# Editing a helical minibinder against a PRC-barrel domain

A tryptophan on one of the strands is the most distinctive residue of this site on a PRC-barrel domain protein. Small, mostly nonpolar side chains lie on the strands nearby, with charged residues in the adjoining loops. A 64-residue helical minibinder was edited against this surface. All structures and binding outcomes described here were computed, not measured.

Target sequence: MSETGPPPTVFHMLERNIGRRIVAILDPAYGFEGTLVAVTRDPAGIWLSDADAIILRSTIAQPIPQVVSKEQRSEIFINLNSVQRIEVLHKGR

Starting binder: NEEEEEELEELLKEVLRLNAKKMHKFIRAMLEEGEMSVEQAVKFLKDFLRSYKKYIKIKRKRRQ

A model of the two together, with the target as the first chain:
Amino acid sequence: MSETGPPPTVFHMLERNIGRRIVAILDPAYGFEGTLVAVTRDPAGIWLSDADAIILRSTIAQPIPQVVSKEQRSEIFINLNSVQRIEVLHKGR
Amino acid sequence: NEEEEEELEELLKEVLRLNAKKMHKFIRAMLEEGEMSVEQAVKFLKDFLRSYKKYIKIKRKRRQ
């Protein structure tokens, strides 16, 4: 399994969640939240619409990183090689 | 080659038909700047369209 490319199971997970809001974390303090509209393999990436850039912060008093800022963006492509983790957000029923 | 260029143009037409105008501009810019070959763009657009069409279907169902 290559460190430079996501495994096939990551692509299957992403494809199952097309249309949902996701959070992609690029480093501990920075990421994006948006609607997953497309997934590509070469270059490996995700396309988000209605995306926000988000800033995360942890402190001694709150060691679990928390979203402290959002900056609205429109549509973005994120190279998966730059992503540390992806979270799928539940929108409810 | 000429066959791939024809396929590229067909894929780009489909992208516009589905109102993915920003993807269309992105691919045209990457090709113009030499950041993508025609072969790379065809492969990329096939992946994009496969998943984007799933999104369109989901979006239509939510409106019903």

Each design was compared with its parent, the best binder up to that point. Edited residues always belong to the binder, and the residues they contact belong to the target. The target's tryptophan, Trp47, shares its number with the binder's Asp47.

## 1. Phenylalanine 44 to tyrosine

Phe44, on the binder's third helix, lay against Thr40, Pro43, Trp47 and Phe77. Once it became tyrosine, the predicted interaction was about the same, and the parent was retained. Tyr44 kept Thr40 and Pro43, reached Asp42 and hydrogen-bonded to Trp47, but left Phe77. The polar gain may have offset the lost packing.

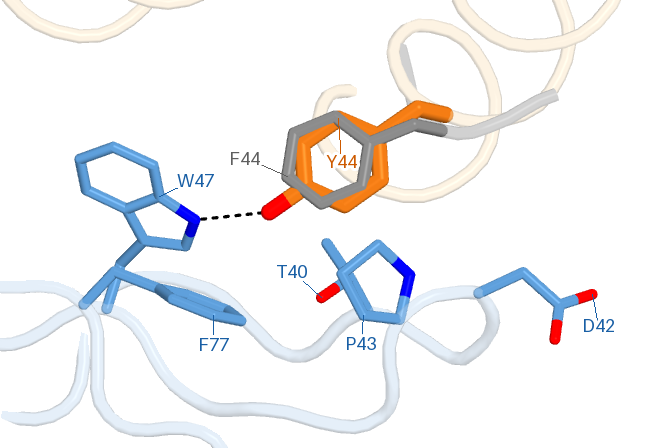
Phenylalanine 44 to tyrosine near Thr40, Pro43, Trp47 and Phe77, with the old side chain gray, the new one orange and target residues blue. Throughout, dashed lines are the polar contacts of just the one model drawn; some don't hold up in repeat predictions, and the text doesn't count them.

## 2. Aspartate 47 to arginine, phenylalanine 48 to arginine

Asp47 touched Thr40 and Arg41 and hydrogen-bonded to the Arg41 backbone, while Phe48 covered Ala38 and Trp47. With both arginines in the binder, predicted affinity fell sharply, and the edits were dropped. The binder could not be placed reliably. Positive charge beside Arg41, or over a nonpolar patch, could each have been responsible.

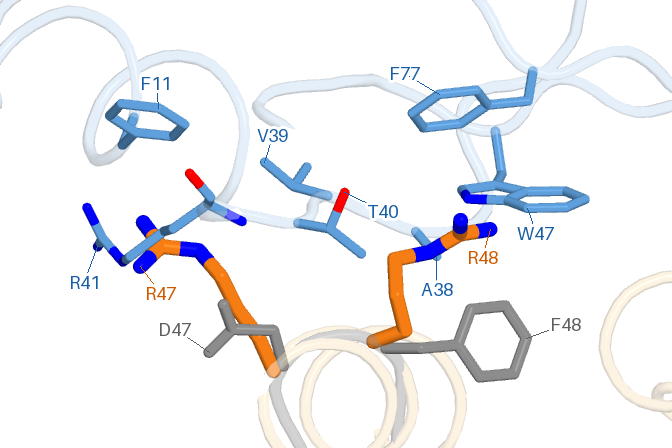
Arginines 47 and 48, overlaid on the parent's pose, near Ala38, Thr40, Arg41 and Trp47.

## 3. Aspartate 47 to valine, arginine 62 to phenylalanine

Asp47 hydrogen-bonded to the backbone of Arg41, and Arg62 to that of Gly19, close to the like-charged Lys91. In this variant, the modelled interaction was weakened, and the parent stood. The binding position became uncertain. Neither new side chain can form a hydrogen bond, which may explain the loss.

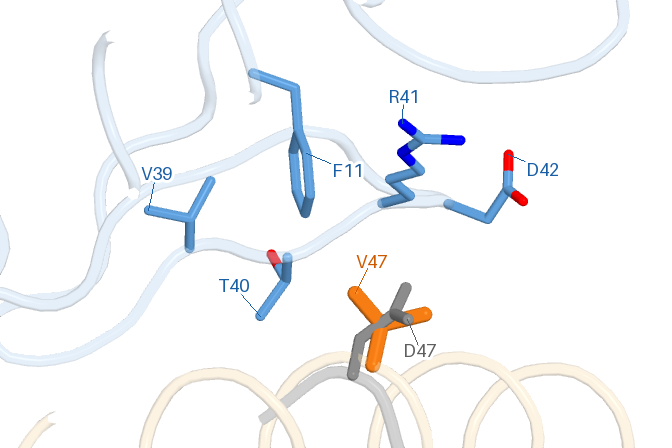
Aspartate 47 to valine near Thr40, Arg41 and Asp42.

## 4. Phenylalanine 44 to leucine, arginine 62 to threonine

Phe44 spanned Thr40, Pro43, Trp47 and Phe77, and Arg62 reached the Gly19 backbone. Once both edits were made, predicted binding was roughly preserved, and neither was adopted. Leu44 kept only Thr40 and Pro43, Thr62 made no lasting contact, and the binder's Asp47 lost its packing against Arg41. The tolerance at position 62 suggests, without proving, that Asp47 mattered more in design 3.

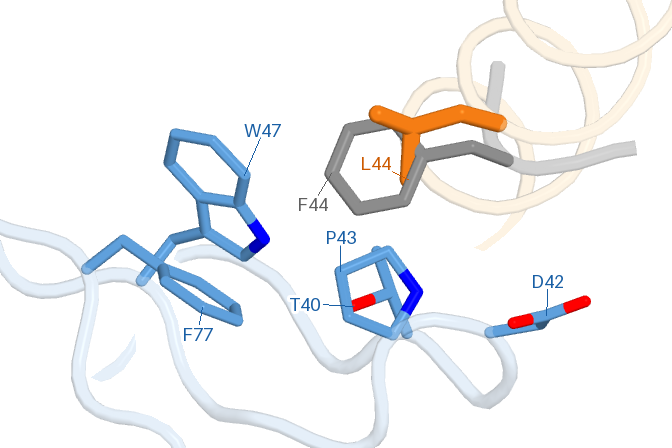
Phenylalanine 44 to leucine near Thr40, Pro43, Trp47 and Phe77.

## 5. Tyrosine 52 to methionine, tyrosine 55 to valine

Tyr52 rested on Val37, and Tyr55 on Ile18, Gly19 and Val37. With these edits, computed affinity dropped steeply, and the parent was kept. No dependable bound arrangement emerged. Broad rings probably covered this stretch of small residues better than a flexible methionine and a short valine could.

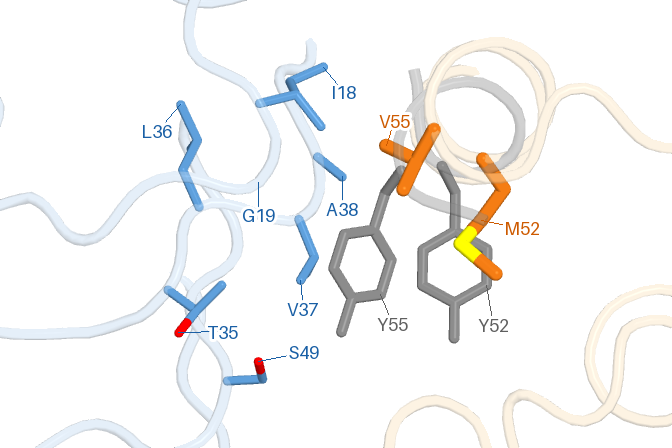
Tyrosine 52 to methionine and tyrosine 55 to valine near Ile18, Gly19 and Val37.

## 6. Phenylalanine 26 to glutamine

Phe26, on the second helix, leaned on Trp47. In the glutamine variant, the predicted interaction was strengthened, and this design became the parent. Gln26 still met Trp47 and added a hydrogen bond to the Glu75 backbone, while the binder's Met36 gained contact with Pro43. Glutamine seems to suit a spot between an aromatic ring and a polar loop.

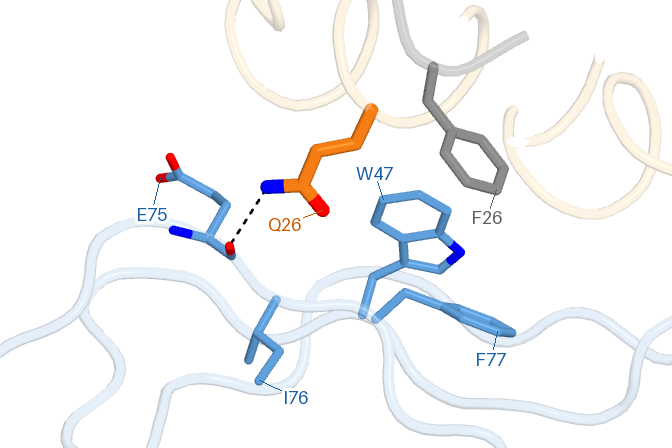
Phenylalanine 26 to glutamine near Trp47 and Glu75.

## 7. Glutamine 26 to asparagine, methionine 30 to serine

Gln26 contacted Trp47 and the Glu75 backbone, and Met30 lay against Trp47 and Phe77. Once both were shortened, the modelled interaction was undermined, and the edits were discarded. Asn26 only grazed Trp47, Ser30 had no persistent partner, and the binder's Met36 left Pro43. Both replacements apparently lacked the necessary reach.

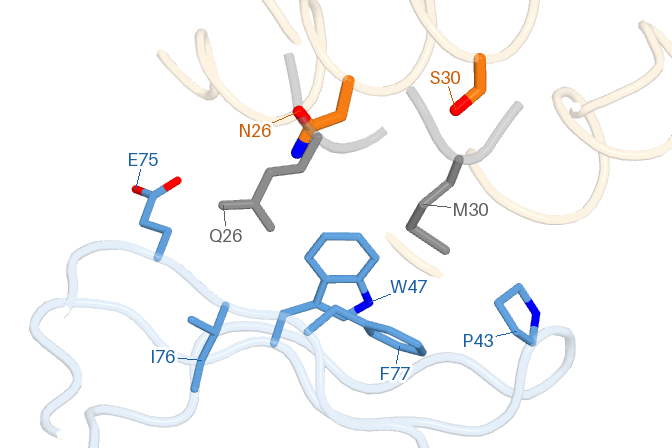
Glutamine 26 to asparagine and methionine 30 to serine near Trp47, Glu75 and Phe77.

## 8. Phenylalanine 48 to glutamine, serine 51 to isoleucine

Phe48 covered Ala38 and Trp47, while Ser51 touched Ala38 and hydrogen-bonded to the Val39 backbone. With this pair installed, predicted affinity fell a long way, and the parent remained. The complex could not be modelled with confidence. The edits removed both an aromatic cover and a backbone-binding hydroxyl, and either loss might account for this.

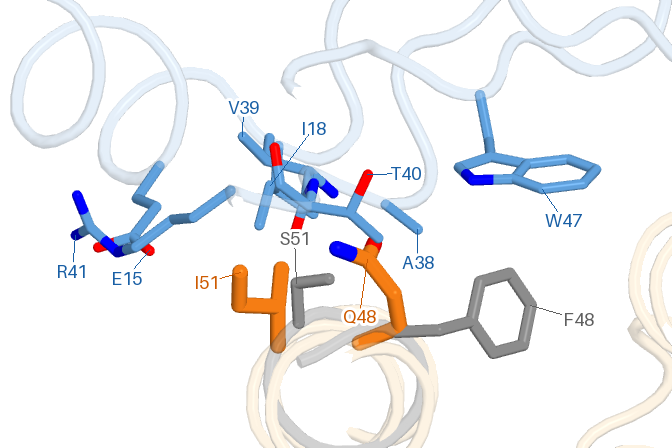
Glutamine 48 and isoleucine 51, overlaid on the parent's pose, near Ala38, Val39 and Trp47.

## 9. Phenylalanine 44 to tyrosine, arginine 63 to asparagine

In this parent, Phe44 touched Thr40, Pro43 and Trp47, and Arg63 had no stable contact. In the double variant, the computed interaction was strengthened, and both edits were carried forward. Tyr44 hydrogen-bonded to Trp47 and packed against Thr40, Pro43 and, unlike in design 1, Phe77. That fuller fit may have helped, although Asn63, still without contacts, cannot be excluded as a cause.

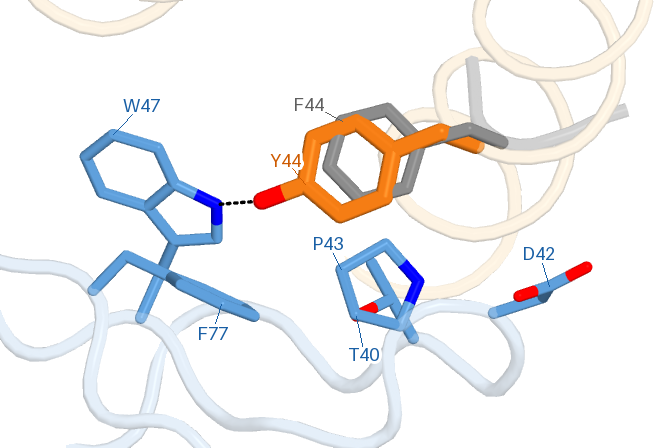
Phenylalanine 44 to tyrosine near Thr40, Pro43, Trp47 and Phe77.

## 10. Lysine 22 to asparagine, glutamine 26 to methionine

Lys22 lay against Glu75, and Gln26 against Trp47. Once these edits were made, predicted binding was severely undermined, and they were rejected. Asn22 hydrogen-bonded to the Glu75 backbone and Met26 kept Trp47, but the binder shifted, its Tyr44 leaving Phe77 and its Tyr55 leaving Gly19. The new bond apparently did not compensate for that displacement.

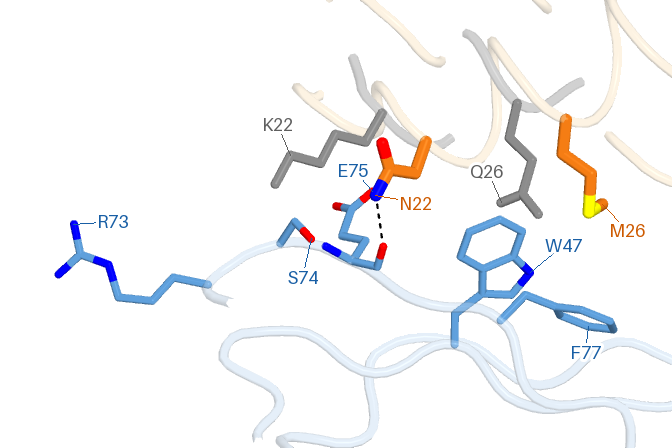
Lysine 22 to asparagine and glutamine 26 to methionine near Trp47 and Glu75.

## 11. Tyrosine 52 to leucine

Tyr52 rested on Val37. With leucine in its place, modelled affinity fell, and tyrosine was retained. Leu52 scarcely reached Val37, suggesting that the ring's length and breadth mattered more than hydrophobicity alone.

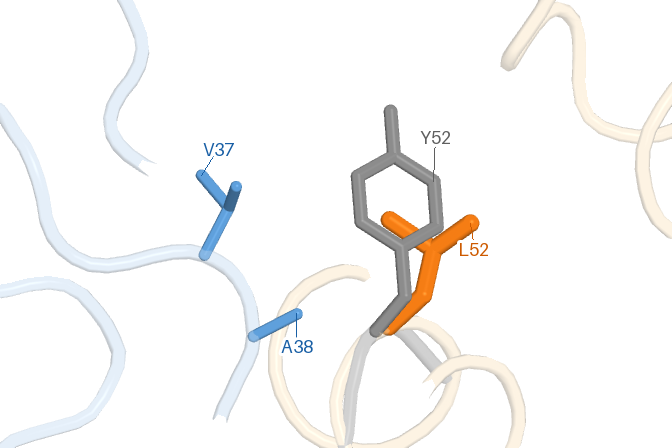
Tyrosine 52 to leucine near Val37 and Ala38.

## 12. Methionine 23 to alanine, serine 51 to threonine

Met23 touched Trp47, and Ser51 met Ala38 and the Val39 backbone. In this variant, the predicted interaction was strengthened, making it the new parent. Ala23 still touched Trp47, and Thr51 kept serine's contacts, including the hydrogen bond, while adding Glu15. The binder's Lys22 also gained Trp47, and its Tyr52 gained Ala38. Less bulk at 23, an extra methyl at 51, or both may have seated the helices more snugly.

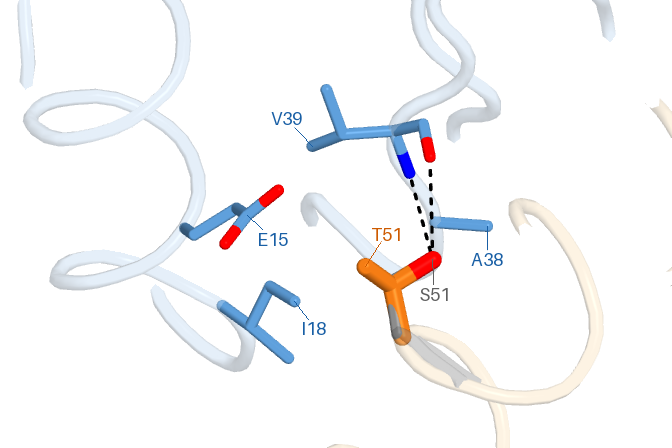
Serine 51 to threonine near Glu15, Ala38 and Val39.

## 13. Threonine 51 to tyrosine

Thr51 contacted Glu15 and Ala38 and hydrogen-bonded to the Val39 backbone. Once it became tyrosine, computed binding was greatly weakened, and the parent stood. Tyr51 touched Glu15, Ile18, Ala38 and Val39, but its hydrogen bond went to Glu15 instead of the backbone. The binder's Arg50 lost its salt bridge to Glu15, and its Tyr52 lost Ala38. The ring was probably too large here, gaining contacts at its neighbors' expense.

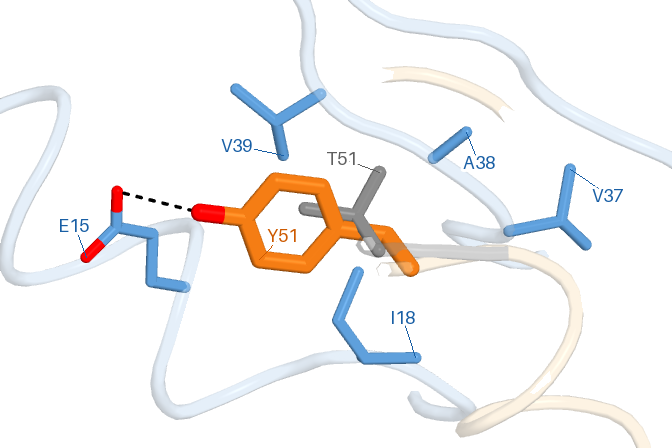
Threonine 51 to tyrosine near Glu15, Ile18, Ala38 and Val39.

## 14. Alanine 23 to valine, tyrosine 44 to phenylalanine

Ala23 touched Trp47, while Tyr44 hydrogen-bonded to it and packed against Thr40, Pro43 and Phe77. With both edits, predicted affinity fell sharply, and neither was kept. Val23 and Phe44 both met Trp47, but the hydrogen bond and Phe77 contact vanished, and the binder's Lys22 left Trp47. Because the two rings were comparable in design 1, crowding by the branched valine may have contributed.

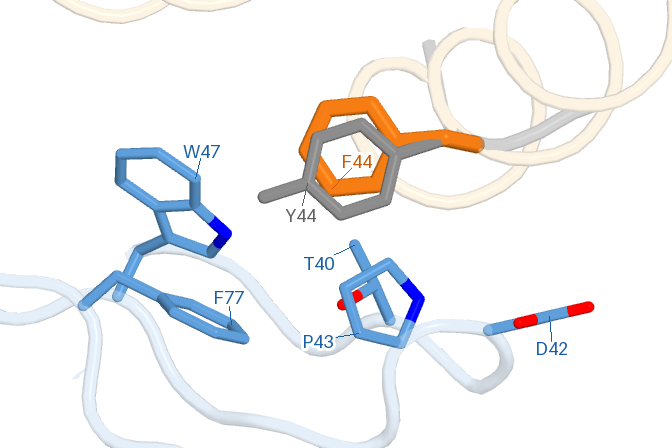
Tyrosine 44 to phenylalanine near Thr40, Pro43, Trp47 and Phe77.

## 15. Glutamate 4 to aspartate, isoleucine 27 to valine

Neither Glu4, on the first helix, nor Ile27, on the second, had a lasting target contact. In this variant, the modelled interaction was strengthened, and both edits entered the parent. The new residues also made no lasting contact, so the interface does not explain the gain.

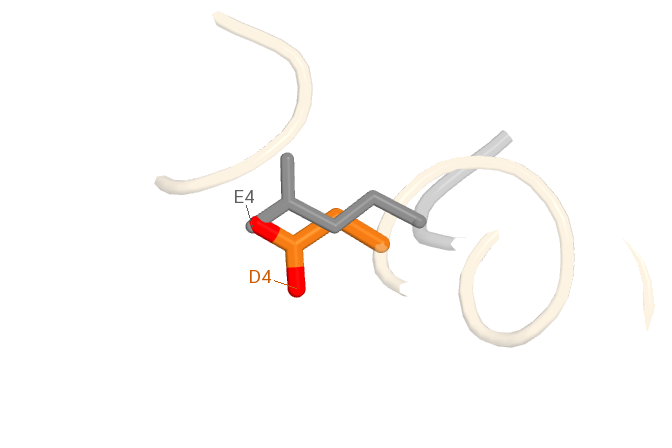
Glutamate 4 to aspartate, with no target residue close enough to draw.

## 16. Lysine 22 to alanine, glutamate 39 to lysine

Lys22 touched Trp47 and Glu75 and hydrogen-bonded to Ser74, whereas Glu39 had no regular partner. Once both were changed, predicted binding was essentially preserved, and the parent was retained. Ala22 kept only Trp47, and Lys39 found no stable contact. The lysine's contacts with Ser74 and Glu75 thus appeared to add little.

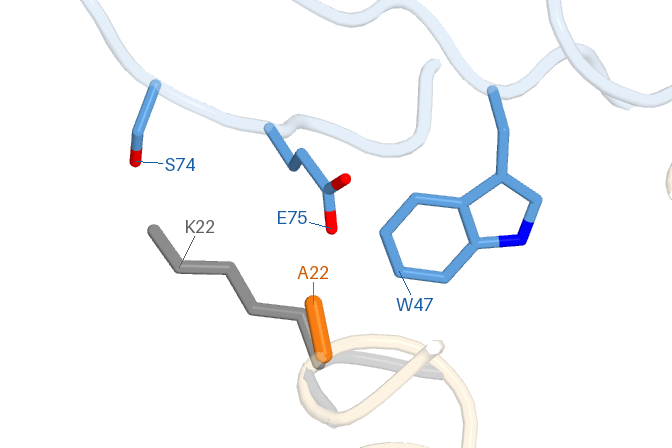
Lysine 22 to alanine near Trp47, Ser74 and Glu75.

## 17. Tyrosine 44 to glutamine, lysine 54 to leucine

Tyr44 engaged Thr40, Pro43, Trp47 and Phe77, while Lys54 only brushed Glu15 and Ile18. With these edits, computed affinity dropped steeply, and they were discarded. Gln44 touched and hydrogen-bonded to Thr40 alone, and Leu54 stayed marginal. The binder's Lys22 lost Trp47, and its Tyr52 lost Ala38. Losing the large side chain at 44 was the likelier cause, though it was not isolated.

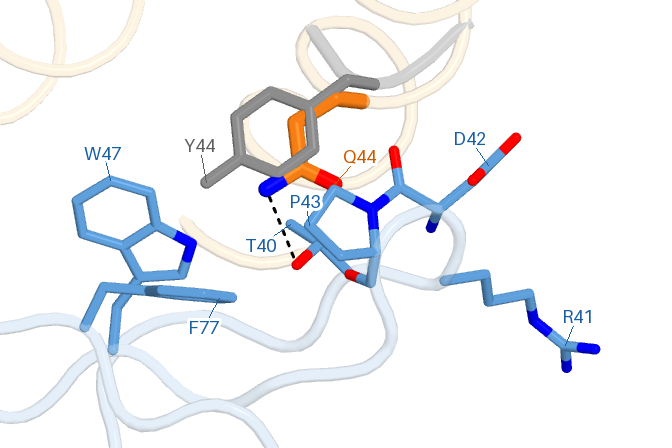
Tyrosine 44 to glutamine near Thr40, Pro43, Trp47 and Phe77.

## 18. Lysine 22 to alanine, histidine 24 to tyrosine

Lys22 contacted Trp47, Ser74 and Glu75, and His24 had no sustained contact. In this variant, the predicted interaction was about unchanged, and the parent remained. Ala22 again kept only Trp47, and Tyr24 did not engage the target, supporting the inference from design 16.

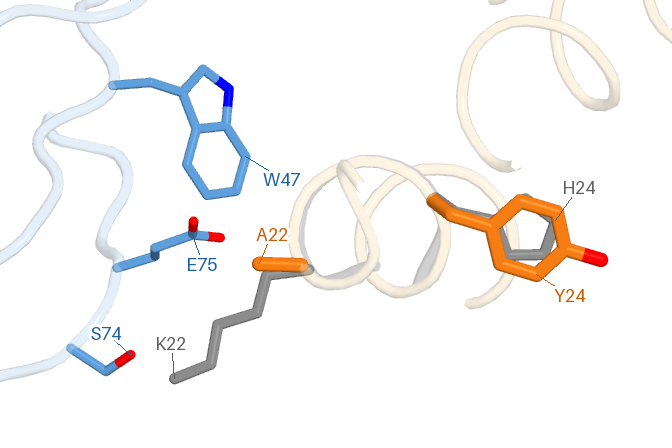
Lysine 22 to alanine and histidine 24 to tyrosine, with Trp47, Ser74 and Glu75.

## The best design and what the target favors

Design 15 was the best overall, with a confidently modelled interface and far better predicted binding than the start. It carried Asp4, Ala23, Gln26, Val27, Tyr44, Thr51 and Asn63.

Final binder: NEEDEEELEELLKEVLRLNAKKAHKQVRAMLEEGEMSVEQAVKYLKDFLRTYKKYIKIKRKRNQ

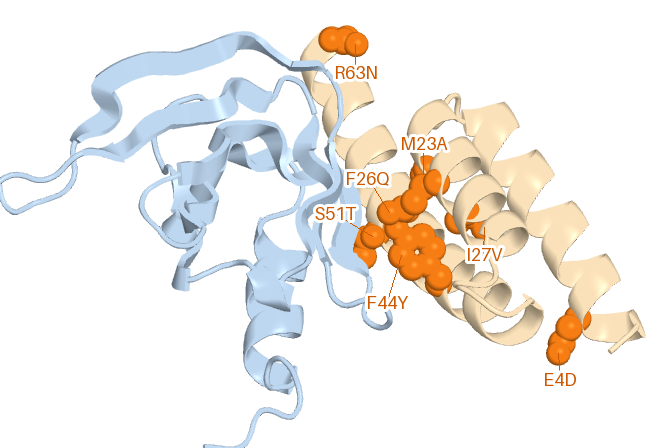
The final complex, with the target pale blue, the binder pale orange and side chains that differ from the start as orange spheres.

The predictions favored surrounding the target's Trp47 with a small residue at binder position 23, glutamine at 26, phenylalanine at 48 and a large, mostly hydrophobic residue at 44. Tyrosine there also supplied a hydrogen bond, although phenylalanine and leucine were comparable in the starting background. Further along the third helix, they favored aspartate at 47 for the Arg41 backbone, a small hydroxyl side chain at 51 for the Val39 backbone, Arg50 paired with Glu15, and tyrosines at 52 and 55 over Val37 and Gly19. Side-chain contacts from positions 22 and 62 seemed more dispensable.

The predictions most clearly disfavored a bulky ring at 51 and leucine at 52. Paired edits also argued, less directly, against charged or polar replacements at 48, glutamine at 44, valine at 23 or 55, loss of Asp47, and shortening residues 26 and 30.